Designing a minibinder against the IS200-like transposase of Algoriphagus

Target, the Algoriphagus IS200-like transposase: MSDTYHQVYVQIIFEVKGHQSFLNKDFRQDFFKVMASMIQNLGHKSIIVNGVADHVHCLVGLNPDKKISDLVRDLKTDSNHFLKDKSWVPQKFD

Starting binder: MEIILIRFYPKEGKVEVYVYDGKELREISYEEAIEKLRKMEPKSKKMKKIKERMIEFLEELLAQ

Backbone model:
């Protein structure tokens, strides 16, 4: 069971301005699932993923057996690969 | 009660730290965050380890 009354929280923030496809509910939900999957693949818990038109945020349940610097480095890399995928990131085309 | 919020922006590779005092959220330095974390009384063994990981992380950021 998660500890919802922590004195410390970690939040992951994507600014998504200029990515109007995040207003599409289906794309937004798929993006939330991918974010949760990336965090979980790195050994942490995704507690809440939510967003508005120009920001997506995730509250992370940290795994104390993992270095936070590894999470930060790998999530940056993984999110860059995800954002470049044409299926998930609106680009100037089609 | 004060809550420490660490925000990570993966696209930019940026880390910001904030403290929430029940009224406002205020950005603080990594050094101040470490000081506050060291004063925190963790409520569980898991929270104690998370606190130690956070101090480790912030110290690594300062060493860059």
């Amino acid at each position: 069971m998660s500890d919802t009354y922590h004195q410390v929280y970690v939040q992951i923030i994507f600014e998504v301005k200029g990515h109007q496809s995040f207003l599409n509910k289906d794309f937004r939900q798929d993006f939330f699932k991918v974010m949760a999957s990336m965090i979980q693949n790195l050994g942490h818990k995704s507690i809440i993923v939510n967003g508005v038109a120009d920001h997506v945020h995730c509250l992370v349940g940290l795994n104390p057996d993992k270095k936070i610097s590894d999470l930060v480095r790998d999530l940056k890399t993984d999110s860059n690969h995800f954002l470049k995928d044409k299926s998930w990131v609106p680009q100037k085309f089609d | 009660m004060e809550i420490i919020l660490i925000r990570f922006y993966p696209k930019e590779g940026k880390v910001e730290v904030y403290v929430y005092d029940g009224k406002e959220l205020r950005e603080i330095s990594y050094e101040e965050a470490i000081e506050k974390l060291r004063k925190m009384e963790p409520k569980s063994k898991k929270m104690k380890k998370i606190k130690e990981r956070m101090i480790e992380f912030l110290e690594e950021l300062l060493a860059q």

All structures and binding effects described here were predicted by computation, and none was measured in a laboratory.

1. The first trial made M1→E/K49→R/M54→A in the binder. M1 had grazed target Q7. In helix 2, K49 had rested on target P64 and formed a salt bridge with D65, while M54 had lain against target V8 and I68. The modelled interface improved, and this variant became the incumbent. R49 kept the lysine's partners, A54 touched only target V8, and E1 made no lasting contact. Binder I50 and E56 gained target V8 and K67, respectively, although E60 lost its salt bridge to target K67. Alanine may have let the helix settle more comfortably, but no mutation was tested alone.

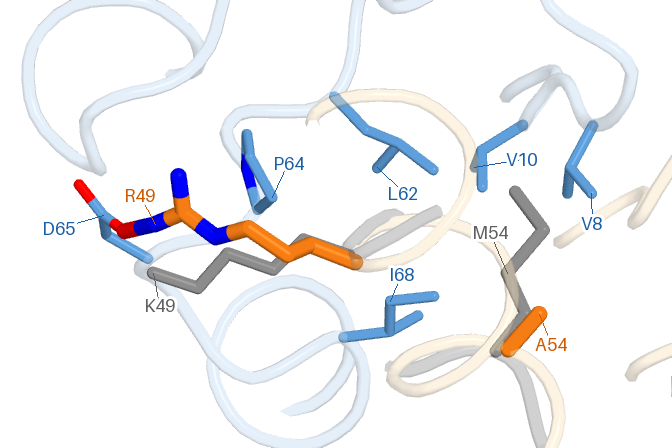
Binder M54→A and K49→R near target V8, P64, D65 and I68, with old side chains in gray, new ones in orange and target residues in blue. In every panel, a dashed line is a polar contact in that particular model; the text goes by what most predictions agree on, which may be fewer bonds.

2. A54→Y/E56→Y/F57→W placed large aromatics along helix 2. A54 had touched target V8, E56 target K67, and F57 target I68, S69 and V72. Predicted affinity was far lower than the incumbent's. Y54 reached target V8, V10, L62 and I68, but Y56 had no steady partner, W57 retained only target I68, and binder R53 lost its hydrogen bond to the target D65 backbone. The added bulk probably shifted the helix, so that packing gained at one position came at its neighbours' expense.

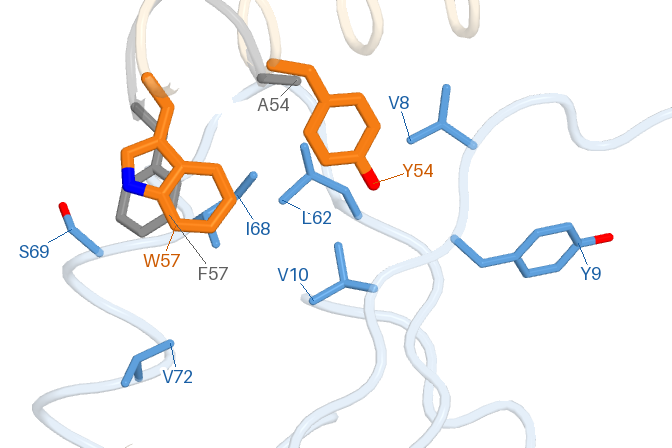
Binder A54→Y and F57→W with target V8, V10, L62, I68, S69 and V72.

3. I3→K changed a strand 1 residue that lay against target Y9. The mutation was predicted to be neutral, and the incumbent stayed. K3 still met target Y9 and added Q7, suggesting that the hydrocarbon stem of lysine could stand in for isoleucine here.

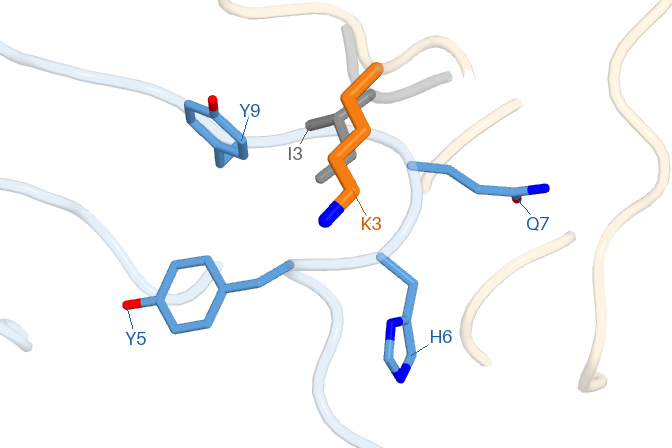
Binder I3→K beside target Q7 and Y9.

4. G13→A added a methyl group in strand 2, where glycine had only brushed target K76. Predicted affinity was essentially unchanged, so glycine remained. A13 made fuller contact with target K76, apparently too small a gain to matter.

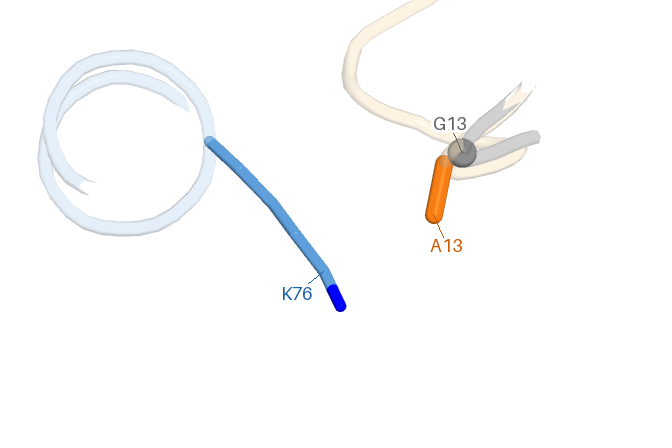
Binder G13→A beside target K76.

5. In E2→R/L37→Y/A54→R, loop residue E2 had skimmed target Q7, L37 in helix 1 had skimmed target V8, and A54 had sat against that same valine. The variant was far inferior by the score and was dropped. R2 met target Y5, Y37 stayed marginal, and R54 kept target V8 while hydrogen-bonding to the H6 backbone. However, binder K46, M47 and I50 lost their respective contacts with target P64, Q7 and V8. As in trial 2, crowding at position 54 was a plausible cause, though it was not isolated.

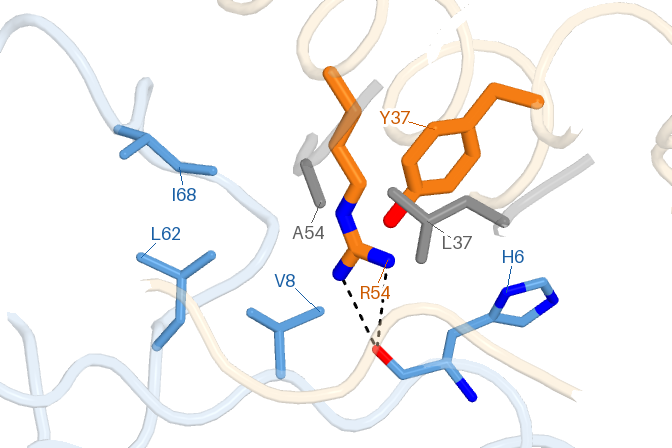
Binder A54→R and L37→Y with target H6, V8, L62 and I68.

6. I6→L/F8→V/R53→L altered both strand 1 and helix 2. I6 had shared backbone hydrogen bonds with target Y9 and Q11, and F8 with target Q11 and I13, its ring touching I12 and V72. R53 had bonded to the target backbone at P64, D65 and K66 and extended to K67 and I68. The modelled interface held level, leaving the incumbent in place. Strand pairing survived and L6 added target V8 and V10, but binder V8 lost target I12, and L53 lacked the arginine's hydrogen bonds. Gains and losses may have cancelled.

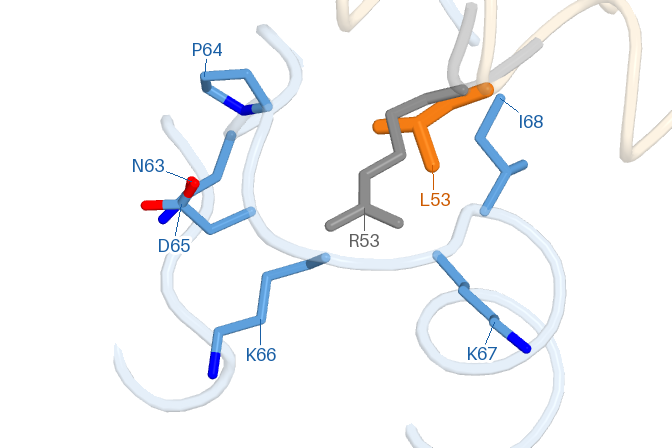
Binder R53→L alongside target N63 through I68.

7. I3→T/S44→M/R49→G replaced the isoleucine on target Y9, a loop serine with no regular partner, and the arginine engaging target P64 and D65. The set was predicted to be neutral and was not kept. T3 touched target Q7 and Y9, M44 stayed free, and G49 gave up the salt bridge. That bridge may have been worth little, or new contacts from binder K43 to target Y5 and Q7 may have compensated.

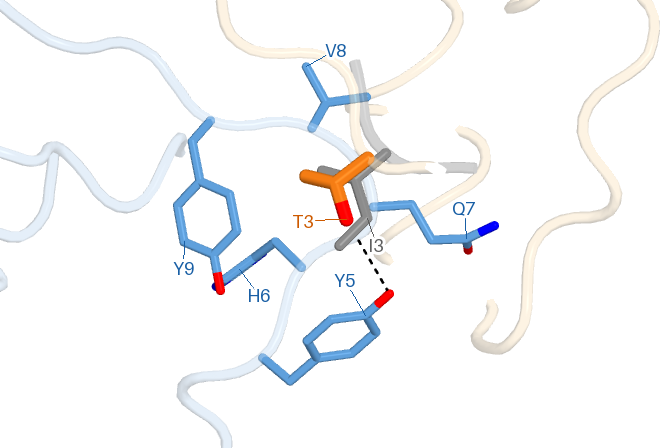
Binder I3→T with target Y5, Q7 and Y9.

8. Before E2→L/F8→V/Y9→D, binder E2 had grazed target Q7, the F8 ring had met target I12 and V72, and binder Y9 had covered target I13. By the score the variant roughly tied with the incumbent, which was retained. Valine preserved the contacts of F8, while L2 and D9 made only glancing ones. Binder P10 gained target K76, and binder E12 no longer sat near the like-charged target E15. Reduced packing on target I13 could have offset these gains.

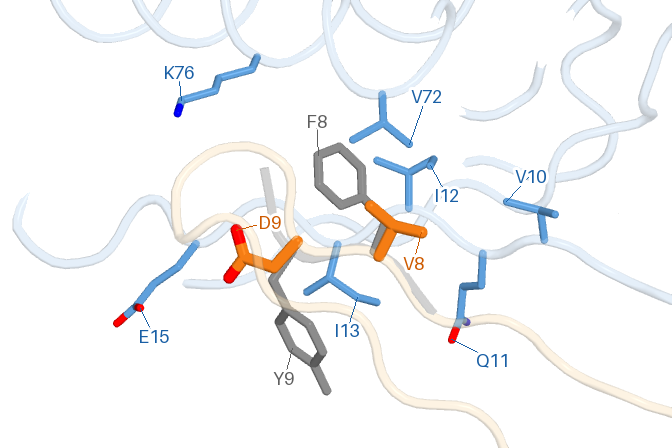
Binder F8→V and Y9→D near target I12, I13, E15, V72 and K76.

9. R7→K exchanged a strand 1 arginine that hydrogen-bonded to target Q11 and leaned on I13. Predicted affinity hardly moved, and arginine stayed. K7 kept the packing without the hydrogen bond, which suggested that this bond contributed little.

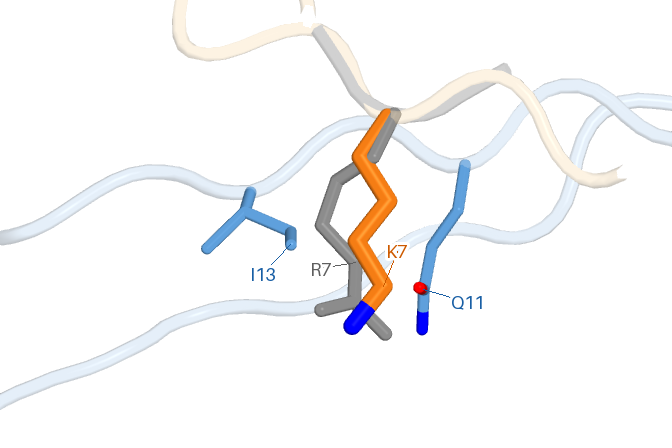
Binder R7→K with target Q11 and I13.

10. F8→K/E41→D/K46→Q changed the phenylalanine against target I12 and V72, a loop glutamate brushing target Q7, and a helix 2 lysine on target P64. The combination was predicted to be strongly deleterious and was rejected. The binder could not be placed reliably on the target, so its new contacts were unknown. F8→K was the likeliest culprit, since burying a charge among hydrophobic side chains costs it its favorable interactions with water.

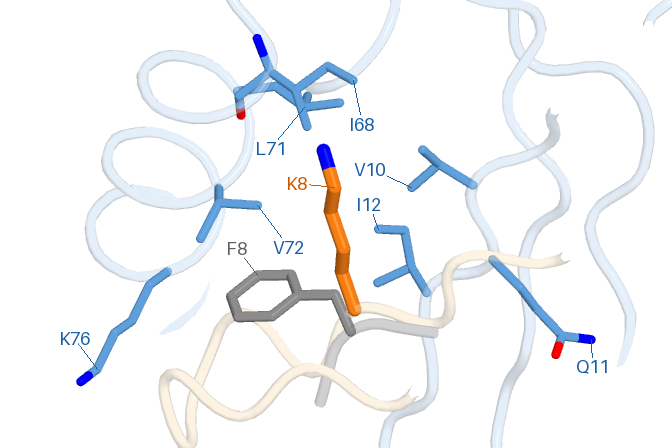
Binder F8→K, overlaid on the incumbent's pose, with target V10, I12, I68, L71 and V72.

11. I4→V/F8→K/E60→Y put the same lysine in different company. I4 had paired its backbone with target Q7 and Y9, F8 had faced target I12 and V72, and E60 had hydrogen-bonded to target S69. Predicted affinity was much lower, and the incumbent stood. Again no trustworthy binding geometry emerged. F8→K was the only mutation shared with trial 10, which strengthened the case against it without proving it.

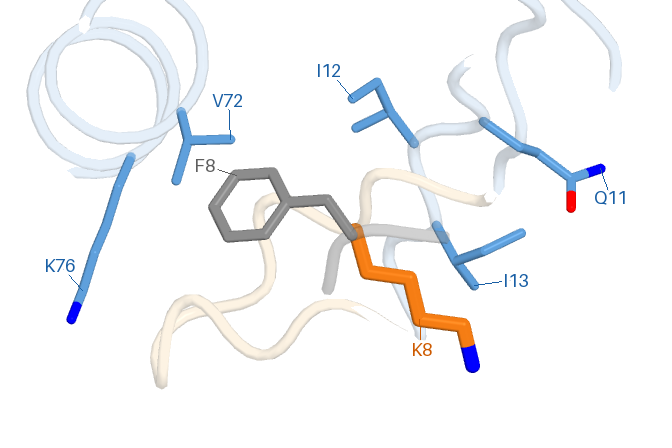
Binder F8→K, superimposed on the incumbent's pose, near target I12, V72 and K76.

12. L37→M altered the helix 1 residue that just reached target V8. The effect was predicted to be neutral, so leucine was kept. M37 pressed more fully against that valine while binder I50 lost touch with it, perhaps merely trading one contact for another.

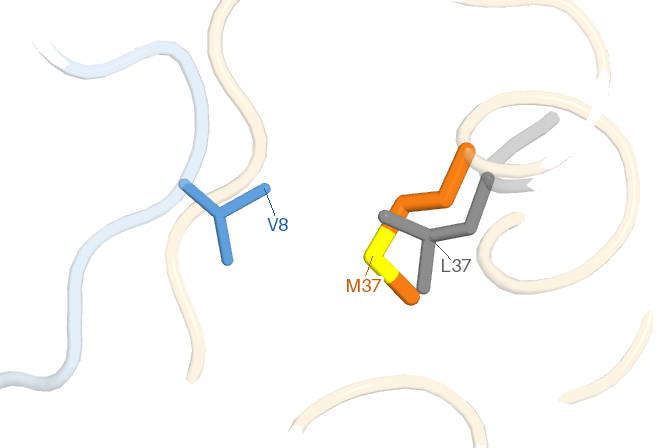
Binder L37→M beside target V8.

13. In L5→M/S44→K/K46→E, L5 of strand 1 had rested on target Y9, S44 had been unengaged, and K46 had touched target P64. The modelled interface neither improved nor deteriorated appreciably, and the incumbent remained. M5 added target Q11 and L59, K44 met target D3 and Y5, and E46 still lay on target P64. The contacts did not explain why the extra packing brought no benefit.

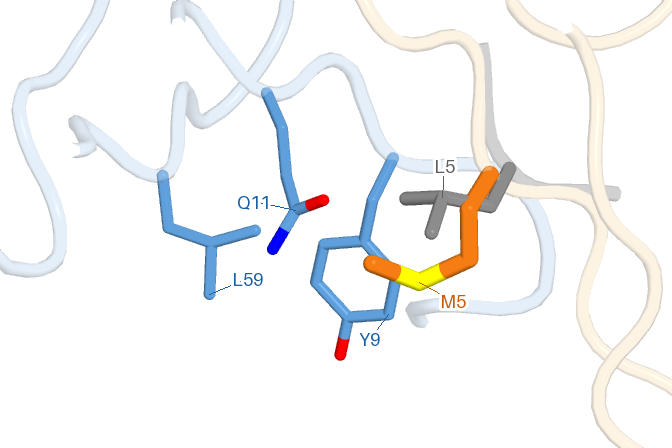
Binder L5→M with target Y9, Q11 and L59.

14. R7→K/P10→Q/F57→I replaced the arginine at target Q11 and I13, the loop proline on target I12 and F14, and the ring spanning target I68, S69 and V72. Predicted affinity stayed about the same, and nothing was carried forward. K7 touched both of the arginine's partners. Q10 made a backbone hydrogen bond with target I13 and met F14, V72 and K76. I57 reached only target I68, and binder R53 lost its bonds to target P64 and D65. Extended strand pairing may have balanced a looser helix.

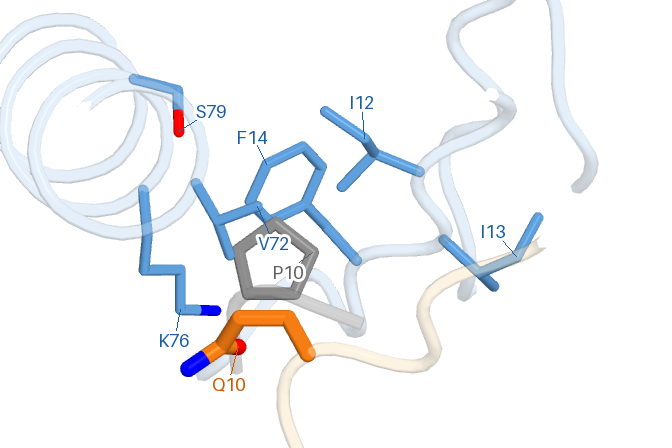
Binder P10→Q among target I12, I13, F14, V72 and K76.

15. S44→E introduced a negative charge at a loop position without a stable target contact. The variant was comparable by the score and was not adopted. E44 only grazed target T4, consistent with a peripheral site that had also tolerated methionine and lysine.

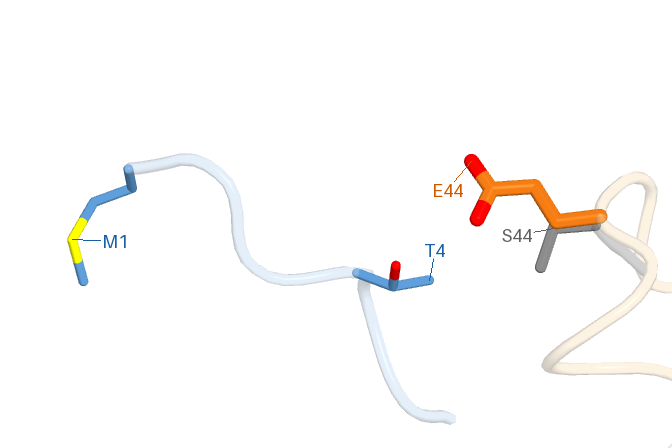
Binder S44→E near target M1 and T4.

16. F8→V, alone, shortened the strand 1 residue whose backbone paired with target Q11 and I13 and whose ring touched I12 and V72. The mutation was predicted to be beneficial, and the variant became the incumbent. Valine kept all those contacts. Binder P10 gained target V72 and K76, and E60 recovered its salt bridge with target K67, although I50 lost target V8. A compact hydrophobic residue with a preference for strands may have let neighbouring parts approach more closely. In trials 6 and 8, the accompanying mutations presumably masked this benefit.

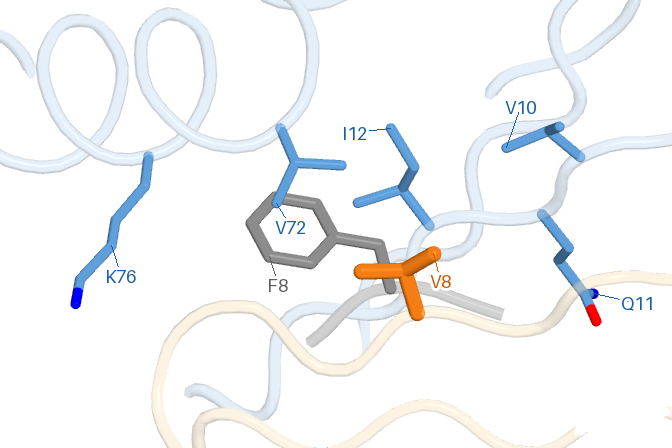
Binder F8→V with target V10, Q11, I12, V72 and K76.

The best design carried M1→E/F8→V/K49→R/M54→A. It was far superior to the starting binder by the score, and its interface was predicted with confidence.

Final binder: EEIILIRVYPKEGKVEVYVYDGKELREISYEEAIEKLRKMEPKSKKMKRIKERAIEFLEELLAQ

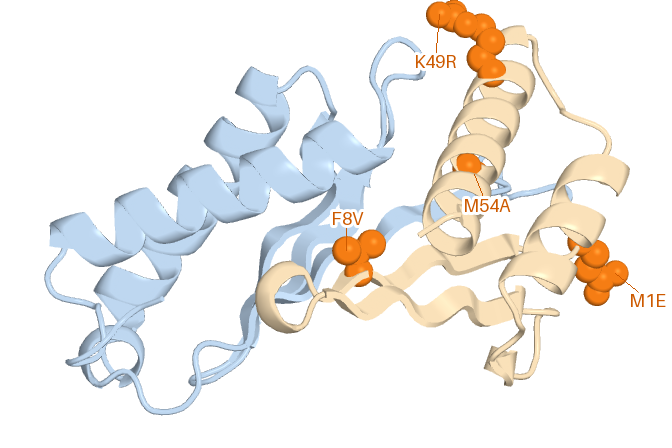
The whole final complex, with the target in pale blue, the binder in pale orange and side chains that differ from the start as orange spheres.

The predictions favored a binder that gripped this target with a strand and a helix. In strand 1, binder positions 4, 6 and 8 paired their backbones with target Q7, Y9, Q11 and I13. Position 8 called for a hydrophobic side chain against target I12 and V72, with valine preferred over phenylalanine, and binder P10 extended that packing to target F14 and K76.

Along helix 2, the favored design set hydrophobic I50 on target L62 and P64, small A54 near target V8, and aromatic F57 across target I68, S69 and V72. Binder R53 hydrogen-bonded to the target's loop backbone, while R49 and E60 complemented the charges of target D65 and K67. Positions 49, 53 and 57 nevertheless accepted replacements within neutral combinations, and changes at 3, 7, 13 and 44 made little difference. The predictions argued most strongly against lysine at binder position 8 and against tyrosine or arginine at 54, although each was tried only alongside other mutations.